Mutational analysis of a nanobody designed against a RIO serine protein kinase

Target sequence, from the serine protein kinase RIO of Thermoprotei: MVKLVEKIRMELNKHEIELLDIYRYNSSKGSGRTYDTFRVAYGGNVFLVKFDKVKEAMSLDEIVKRIVEEVGAK

Starting nanobody (VHH) sequence: EVQLQASGGGLVQPGGSLRLSCAASGITLSDYVVSWYRQAPGKQREVVATIWDSGELDYQDSVEGRFTISRDMAKNTVYLQMNSLKPEDTAVYFCNAINVRRGGREYWGQGTQVTVSS

Predicted starting complex, target first:
Amino acid sequence: MVKLVEKIRMELNKHEIELLDIYRYNSSKGSGRTYDTFRVAYGGNVFLVKFDKVKEAMSLDEIVKRIVEEVGAK
Amino acid sequence: EVQLQASGGGLVQPGGSLRLSCAASGITLSDYVVSWYRQAPGKQREVVATIWDSGELDYQDSVEGRFTISRDMAKNTVYLQMNSLKPEDTAVYFCNAINVRRGGREYWGQGTQVTVSS
């Protein structure tokens, strides 16, 4: 069984993008808006790709497409 | 040449406070996404707080309400005010800057030790 993080990593690797970390933030205590930020490497540079949702609330394609576009890969 | 200098660490009792500083030269920090990271012995480095180039603030769950990230544009310095410190906050703290507008060039500062012990 392959976990979501590993699926994302595998798809990003196809674009020569390395997944470094996924950070989960929120701006309020207890509950409220929780967001994931992906820290990725591409072409010798590091990018932070901030989403407005947690990764479990998005499709794999949605996540990968956004990151590919953000770093300028293809 | 870009340099980030982290300082302000020390030994403090539980419930105490410390203020960390990340002073920069060679870049204008307000044009960068600046984060504080920490690494405890035997653990992976983790993000603690981020101030985005827009000024928006984000915090890890475990520190929200206790830590405040801020910046002083005149001094080209980012701060982490740490209140209500716990033994679990013991770590080496690092600052990091990434220029997302120029393709993500990343800079790391040297660490500053924070120890919270009775």

The site lay mainly on the target's β-strands. The nanobody framework covered target Tyr23 and Tyr25, while CDR2 met target Tyr25, Asn26, Thr37, Leu48 and Lys50. CDR1 touched target Leu48, and CDR3 engaged target Arg39, Asn45, Val46 and Leu48. Numbering is sequential along each chain, and residues belong to the nanobody unless assigned to the target.

Each variant was made from, and compared with, the best design so far (the baseline). All structures and binding effects were computed and would need to be confirmed by experiment.

Variant 1. Predicted binding after T50A+E56R+Y59L+G103D was worse than that of the baseline. Thr50 had hydrogen-bonded to target Tyr25, Glu56 had formed a salt bridge with target Lys50, and the backbones of Tyr59 and Gly103 had bonded to target Asn26 and Asn45, respectively. The variant could not be placed reliably on the target, and no single mutation could be blamed. None was kept.

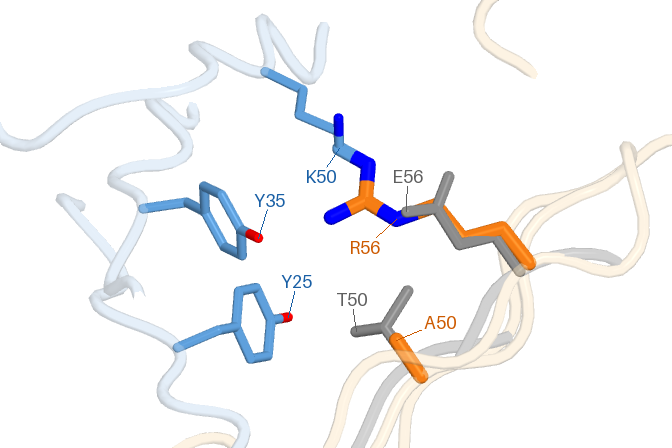
E56R and T50A near target Tyr25, Tyr35 and Lys50, with old side chains in gray, new ones in orange and target residues in blue. In every panel, a dashed line is a polar contact in that particular model; the text counts only contacts that most of the models share.

Variant 2. The I98V variant's modelled grip was no tighter or looser than before. Valine, one carbon smaller, preserved the packing of this CDR3 position against target Val46 and Leu48, which probably explained the tolerance. Elsewhere, Thr50 gained packing against target Tyr25, and the Leu57 backbone bonded to target Ser28 as Glu64 lost contact with it. Ile98 was retained.

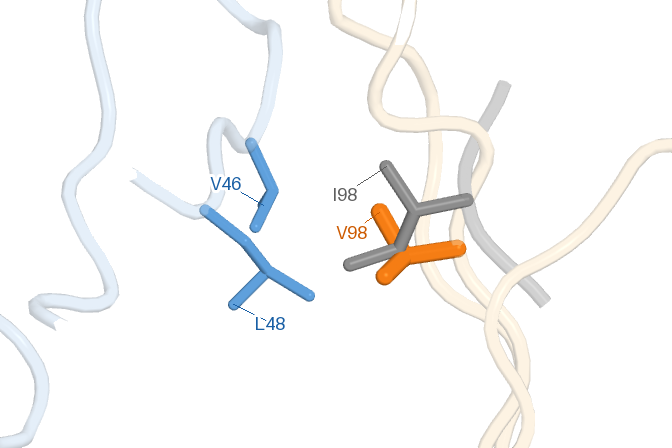
I98V beside target Val46 and Leu48.

Variant 3. With W52Y, recognition of the target was predicted to deteriorate. Trp52 in CDR2 had rested against target Thr37, Leu48 and Lys50. The smaller tyrosine ring may have covered this patch less well than the indole, although no dependable model of the complex was obtained. The mutation was discarded.

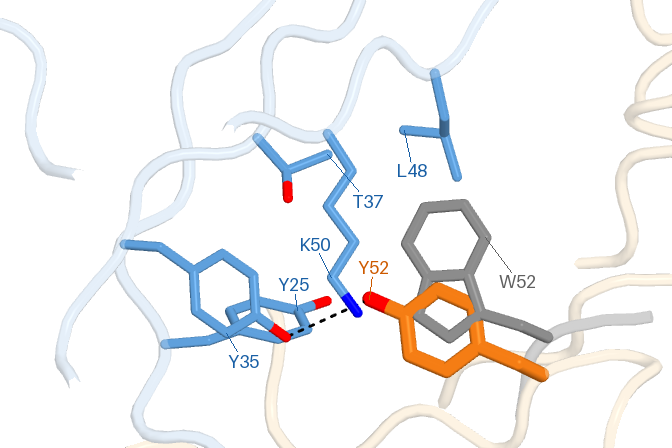
W52Y with target Tyr25, Tyr35, Thr37, Leu48 and Lys50.

Variant 4. Computed binding after E56L was on par with that of the baseline. Leucine cannot form the salt bridge that had joined this CDR2 position to target Lys50, so the result suggested that the bridge contributed little. The new contacts were uncertain, and Glu56 stayed.

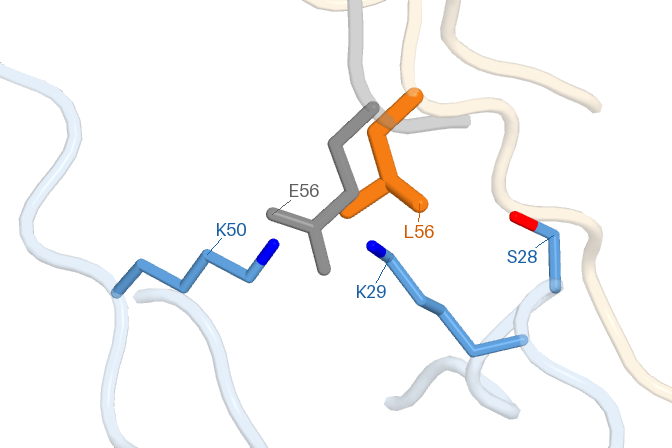
E56L near target Ser28, Lys29 and Lys50.

Variant 5. The D58K variant's predicted hold on the target was looser than before. Asp58 in CDR2 had lain against target Tyr25 and paired with target Lys50. A long, positively charged side chain might have been repelled by that lysine, but the modelled arrangement was too uncertain to confirm this. The baseline was unchanged.

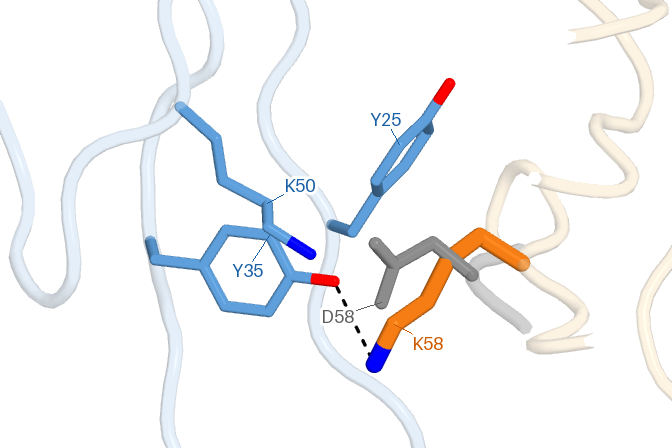
D58K with target Tyr25, Tyr35 and Lys50.

Variant 6. With E56R alone, recognition was expected to continue essentially unaltered. The arginine's contacts could not be assigned, but tolerance of a reversed charge again implied that the Glu56 bridge to target Lys50 was dispensable. It also suggested that the decline in variant 1 involved the other mutations. E56R was not adopted.

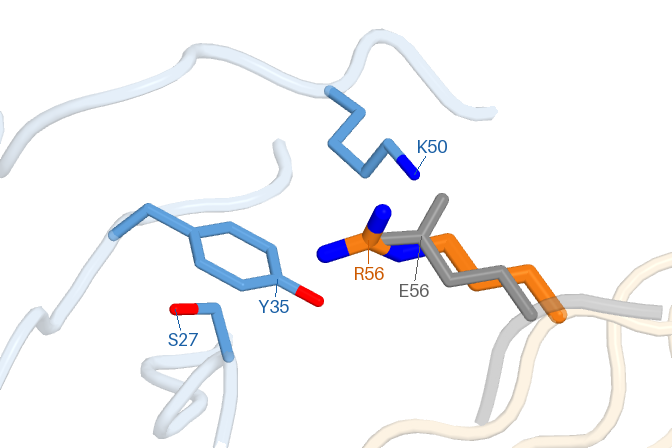
E56R near target Ser27, Tyr35 and Lys50.

Variant 7. After V33I+W52H+G104F+E106V, predicted binding fell below that of the baseline. Val33 and Trp52 had both touched target Leu48, Gly104 had made a backbone hydrogen bond with target Val46, and Glu106 had paired with target Arg39. With all three CDRs altered and no trustworthy structure, the cause could not be localized. The set was dropped.

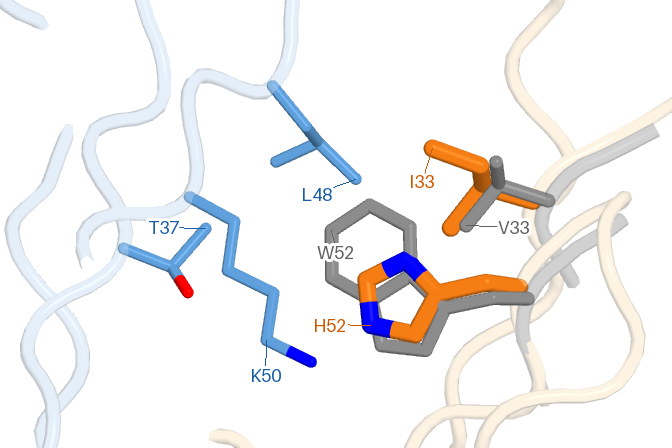
W52H and V33I beside target Thr37, Leu48 and Lys50.

Variant 8. The D58F variant's computed grip was about as tight as before. Phenylalanine removed the charge that had paired with target Lys50, so an acid did not appear essential here. Aromatic packing against target Tyr25 might have compensated, but the ring's position remained unresolved. The mutation was not carried forward.

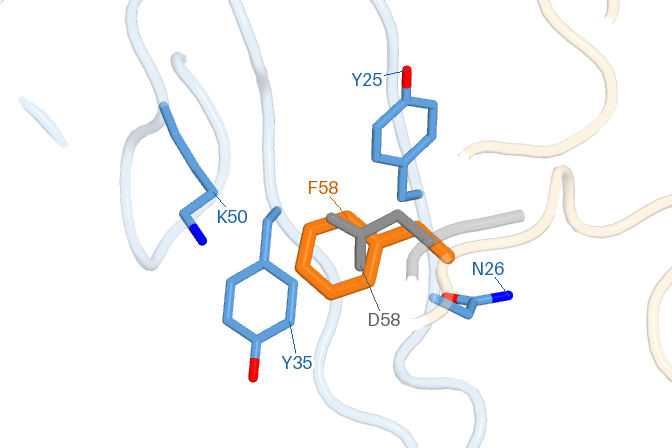
D58F with target Tyr25, Asn26, Tyr35 and Lys50.

Variant 9. With T50E+Y59F+V100N+R102S, recognition was predicted to improve. In CDR2, Glu50 kept the hydrogen bond to target Tyr25 and added packing against it, while Phe59 preserved the backbone bond with target Asn26, which needs no side-chain hydroxyl. In CDR3, Val100 had made no stable contact, whereas Asn100 lay against target Leu48 and hydrogen-bonded to its backbone. Position 102 had no steady partner before or after, and Trp52 lost contact with target Thr37. The additions at positions 50 and 100 were plausible contributors, but neither was tested alone. All four mutations entered the baseline.

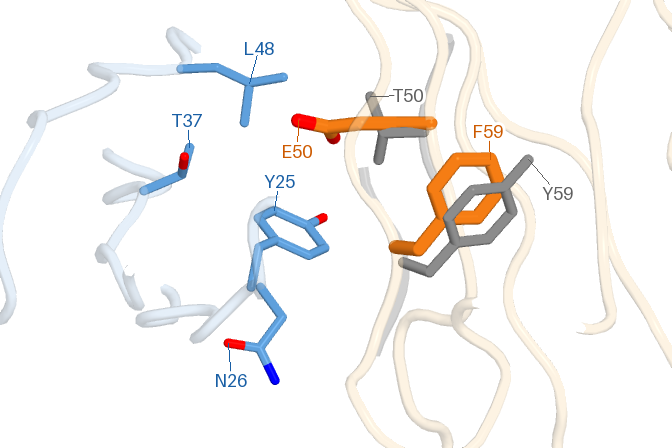
Y59F and T50E with target Tyr25, Asn26, Thr37 and Leu48.

Variant 10. Modelled binding after E106I was far worse than that of the baseline. Glu106 in CDR3 had formed a salt bridge with target Arg39 and had touched target Val46 in the starting design. Isoleucine offers nonpolar surface but cannot balance the arginine's charge, a likely reason for the loss, although the variant gave no reliable binding geometry. Glu106 was retained.

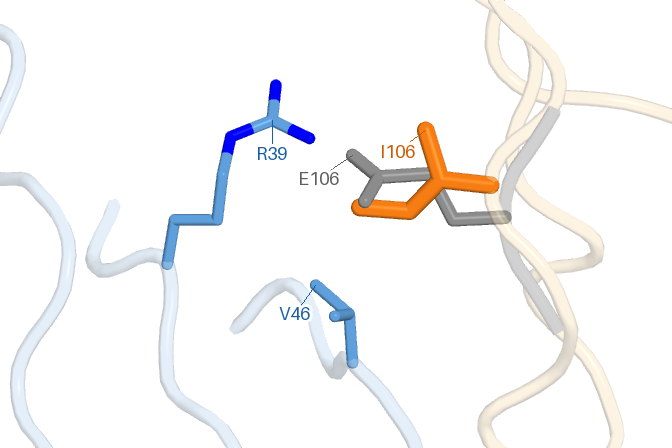
E106I beside target Arg39 and Val46.

Variant 11. The G103S variant was predicted to hold the target about as firmly as before. This CDR3 residue bonded to target Asn45 through its backbone, and serine did likewise, consistent with the neutral result. Asp61 gained packing against target Asn26, while Ile98 lost contact with target Val46. The baseline kept Gly103.

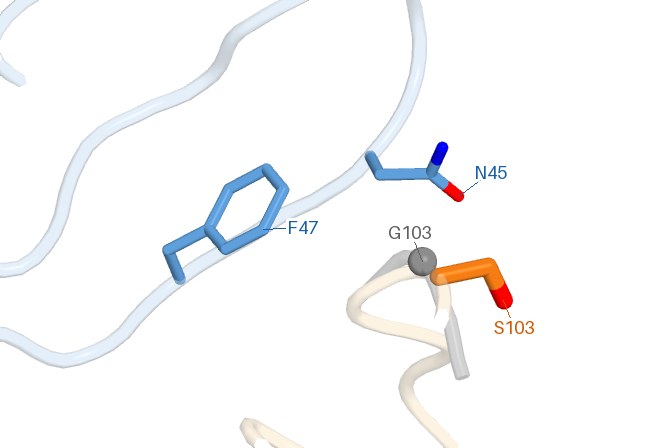
G103S near target Asn45 and Phe47.

Variant 12. With D58G, predicted recognition improved greatly. In the baseline, Asp58 had packed against target Tyr25 and Tyr35, hydrogen-bonded to the latter and paired with target Lys50. Glycine only grazed target Tyr25, Asn26 and Tyr35. However, Glu50 exchanged its hydrogen bond to target Tyr25 for bonds to target Tyr35 and Thr37, and also packed against target Tyr35. Asn100 lost its packing against target Leu48. Removing the aspartate may have relieved crowding or repulsion between neighboring acids, letting Glu50 settle more favorably. This variant became the baseline.

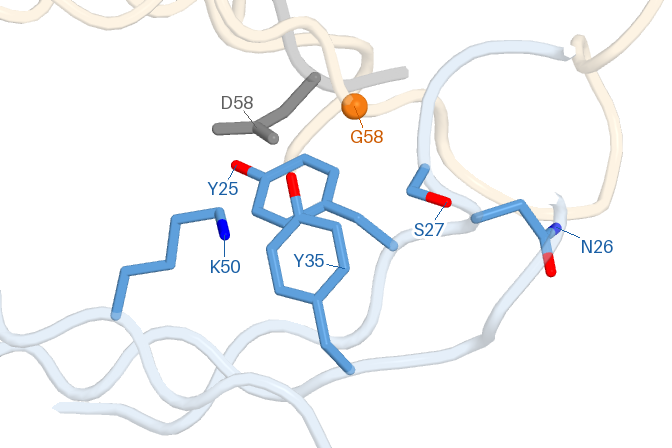
D58G with target Tyr25, Asn26, Ser27, Tyr35 and Lys50.

Variant 13. Computed binding after L57A was better than that of the baseline. Leu57 in CDR2 had leaned on target Ser28 and shared a backbone hydrogen bond with it. Alanine gave up the packing but kept that bond and added another from its backbone to the same serine. The Phe59 backbone also gained a bond to target Asn26. A smaller side chain probably let the main chain fit the target more closely, and the mutation was carried forward.

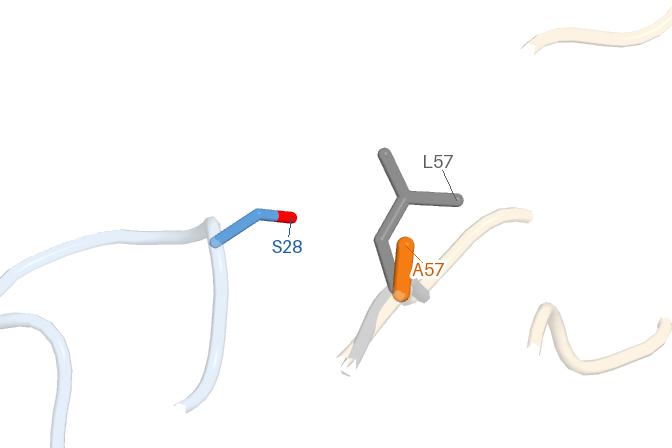
L57A beside target Ser28.

Variant 14. The G58P variant's modelled grip was much looser than before. Proline packed against target Tyr25 and Tyr35, which glycine had only brushed. Glu56 also gained a hydrogen bond to target Tyr35, and Phe59 gained packing against target Asn26. Glu50, however, lost its contacts with target Tyr35 and Thr37 and reverted to bonding with target Tyr25. This reversal supported the idea that Glu50 needed room at position 58, although proline's rigid backbone may also have mattered. Gly58 stayed.

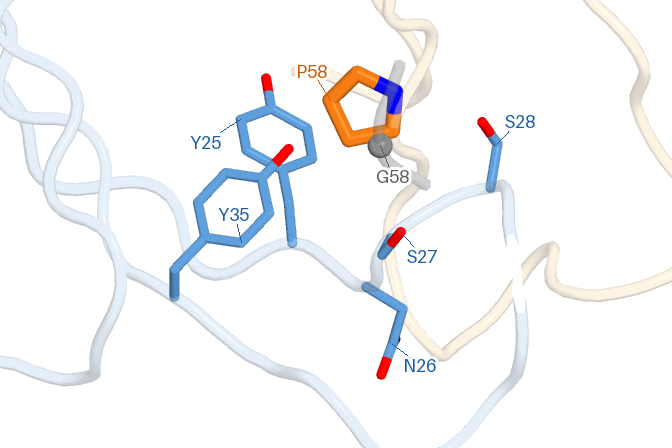
G58P with target Tyr25, Asn26, Ser27, Ser28 and Tyr35.

Variant 15. With G104A, recognition was predicted to remain much the same. Gly104 in CDR3 had bonded backbone to backbone with target Val46, whereas the alanine backbone bonded to target Asn45. Gly103 lost its own bond to that asparagine, and Asn100 lost one to Glu70 in a target helix. The contacts did not explain why these losses were tolerated. The mutation was not adopted.

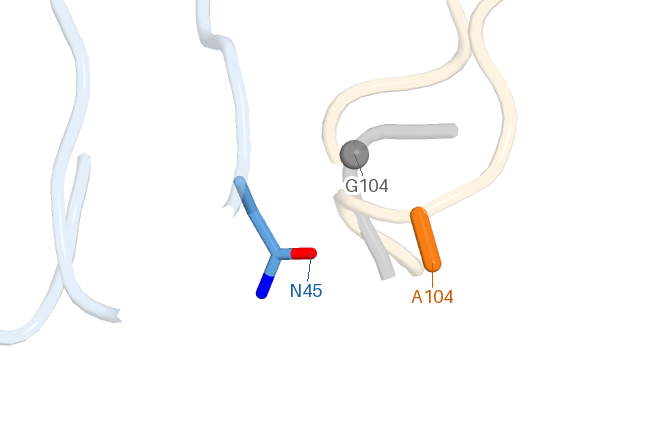
G104A near target Asn45, with the previous nanobody superimposed on the new pose.

Variant 16. When G103S was tested in the updated baseline, predicted binding was again comparable. This time serine scarcely reached target Asn45, and the backbone hydrogen bond was absent. Together with variant 15, this suggested that the bond from position 103 mattered little. Glycine was retained.

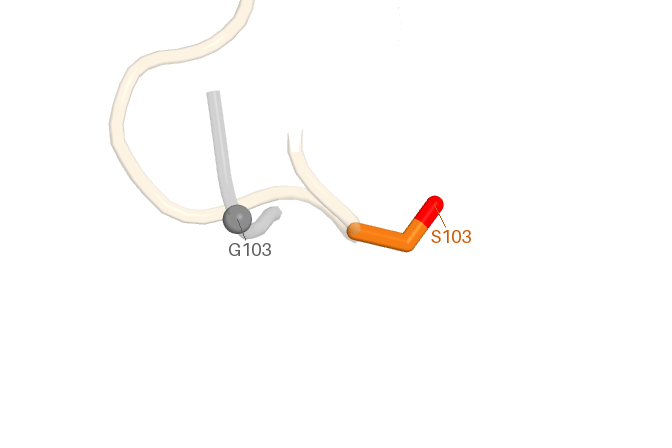
G103S, with no target residue near enough to be drawn.

Variant 17. The I98W variant's computed hold on the target was far weaker than before. Ile98 had packed against target Leu48, and no credible placement emerged for the variant. Since valine had been tolerated earlier, the likeliest reading was that this spot accepted a compact aliphatic group but lacked room for an indole. The mutation was discarded.

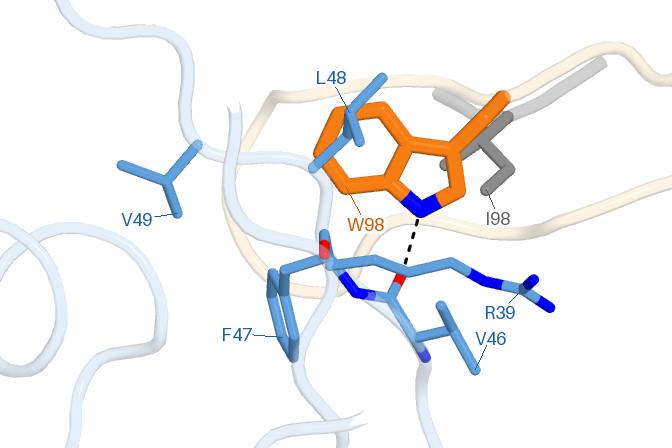
I98W with target Arg39, Val46, Phe47, Leu48 and Val49.

Variant 18. With E56D, recognition was expected to stay essentially unchanged. The shorter acid kept the salt bridge with target Lys50 and added one with target Lys29. The lack of benefit agreed with the leucine and arginine results, perhaps because water weakens charge pairing at this position. Glu56 remained in the baseline.

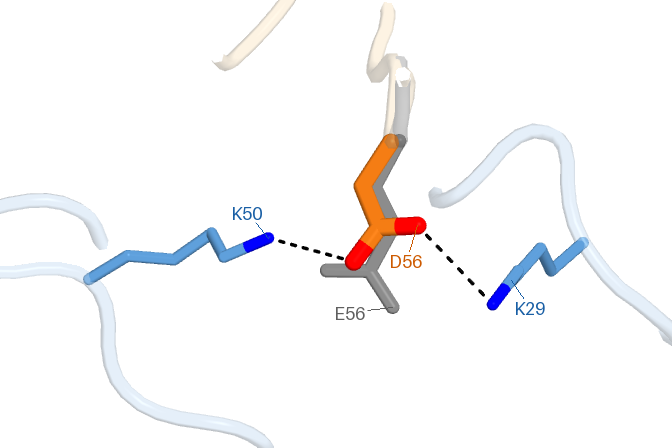
E56D beside target Lys29 and Lys50.

Variant 19. Predicted binding after E50T+W52Y+A57T+G58K was far worse than that of the baseline. These CDR2 mutations replaced the glutamate bonded to target Tyr35 and Thr37, shrank the ring against target Leu48 and Lys50, and enlarged two small residues near target Ser28. The resulting contacts could not be established. Tyr52 and Lys58 had each been unfavorable in the starting design, but their shares here were unknown. None of the mutations was kept.

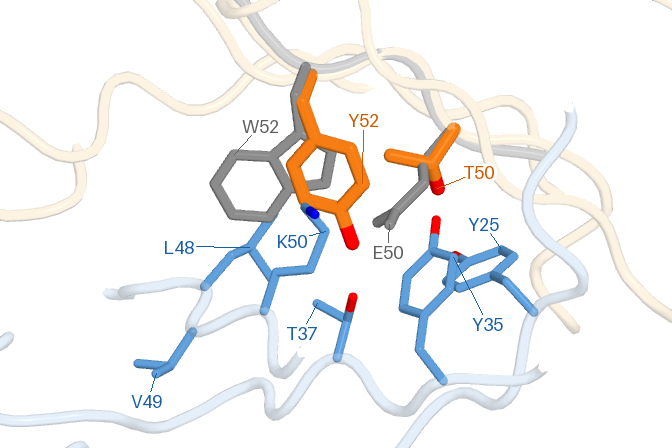
W52Y and E50T near target Tyr25, Tyr35, Thr37, Leu48 and Lys50, with the variant superimposed on the earlier design's pose.

The best design overall was variant 13, carrying T50E+L57A+D58G+Y59F+V100N+R102S. It was predicted to bind far better than the starting nanobody, and its interface was modelled with confidence.

Final nanobody sequence: EVQLQASGGGLVQPGGSLRLSCAASGITLSDYVVSWYRQAPGKQREVVAEIWDSGEAGFQDSVEGRFTISRDMAKNTVYLQMNSLKPEDTAVYFCNAINNRSGGREYWGQGTQVTVSS

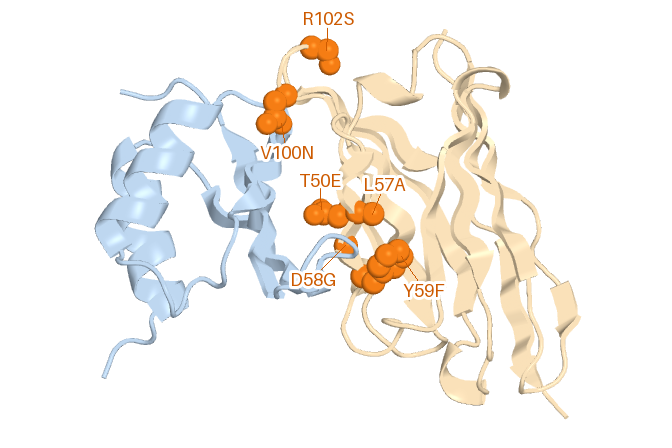
The final complex, with the target in pale blue, the nanobody in pale orange and side chains that differ from the start as orange spheres.

In CDR2, the predictions favored a close backbone fit to the target. Glu50 lay against target Tyr25 and Tyr35 and bonded to target Tyr35 and Thr37, apparently helped by the space left by Gly58. Alanine was preferred to leucine at position 57, where the backbone bonded to target Ser28, alongside the Phe59 backbone bonds to target Asn26.

The favored design surrounded target Leu48 with Val33, the broad ring of Trp52 and a compact aliphatic residue at position 98, and paired an acid at position 106 with target Arg39. Asn100 reached target Phe47, Leu48 and Glu70, though its contribution was never isolated. Framework Tyr37 and Val47 covered target Tyr23 and were not varied.

The predictions tolerated acidic, basic or nonpolar residues at position 56, serine at 103 and alanine at 104. They disfavored lysine or proline at 58, tyrosine at 52, tryptophan at 98 and replacement of the acid at 106 with isoleucine.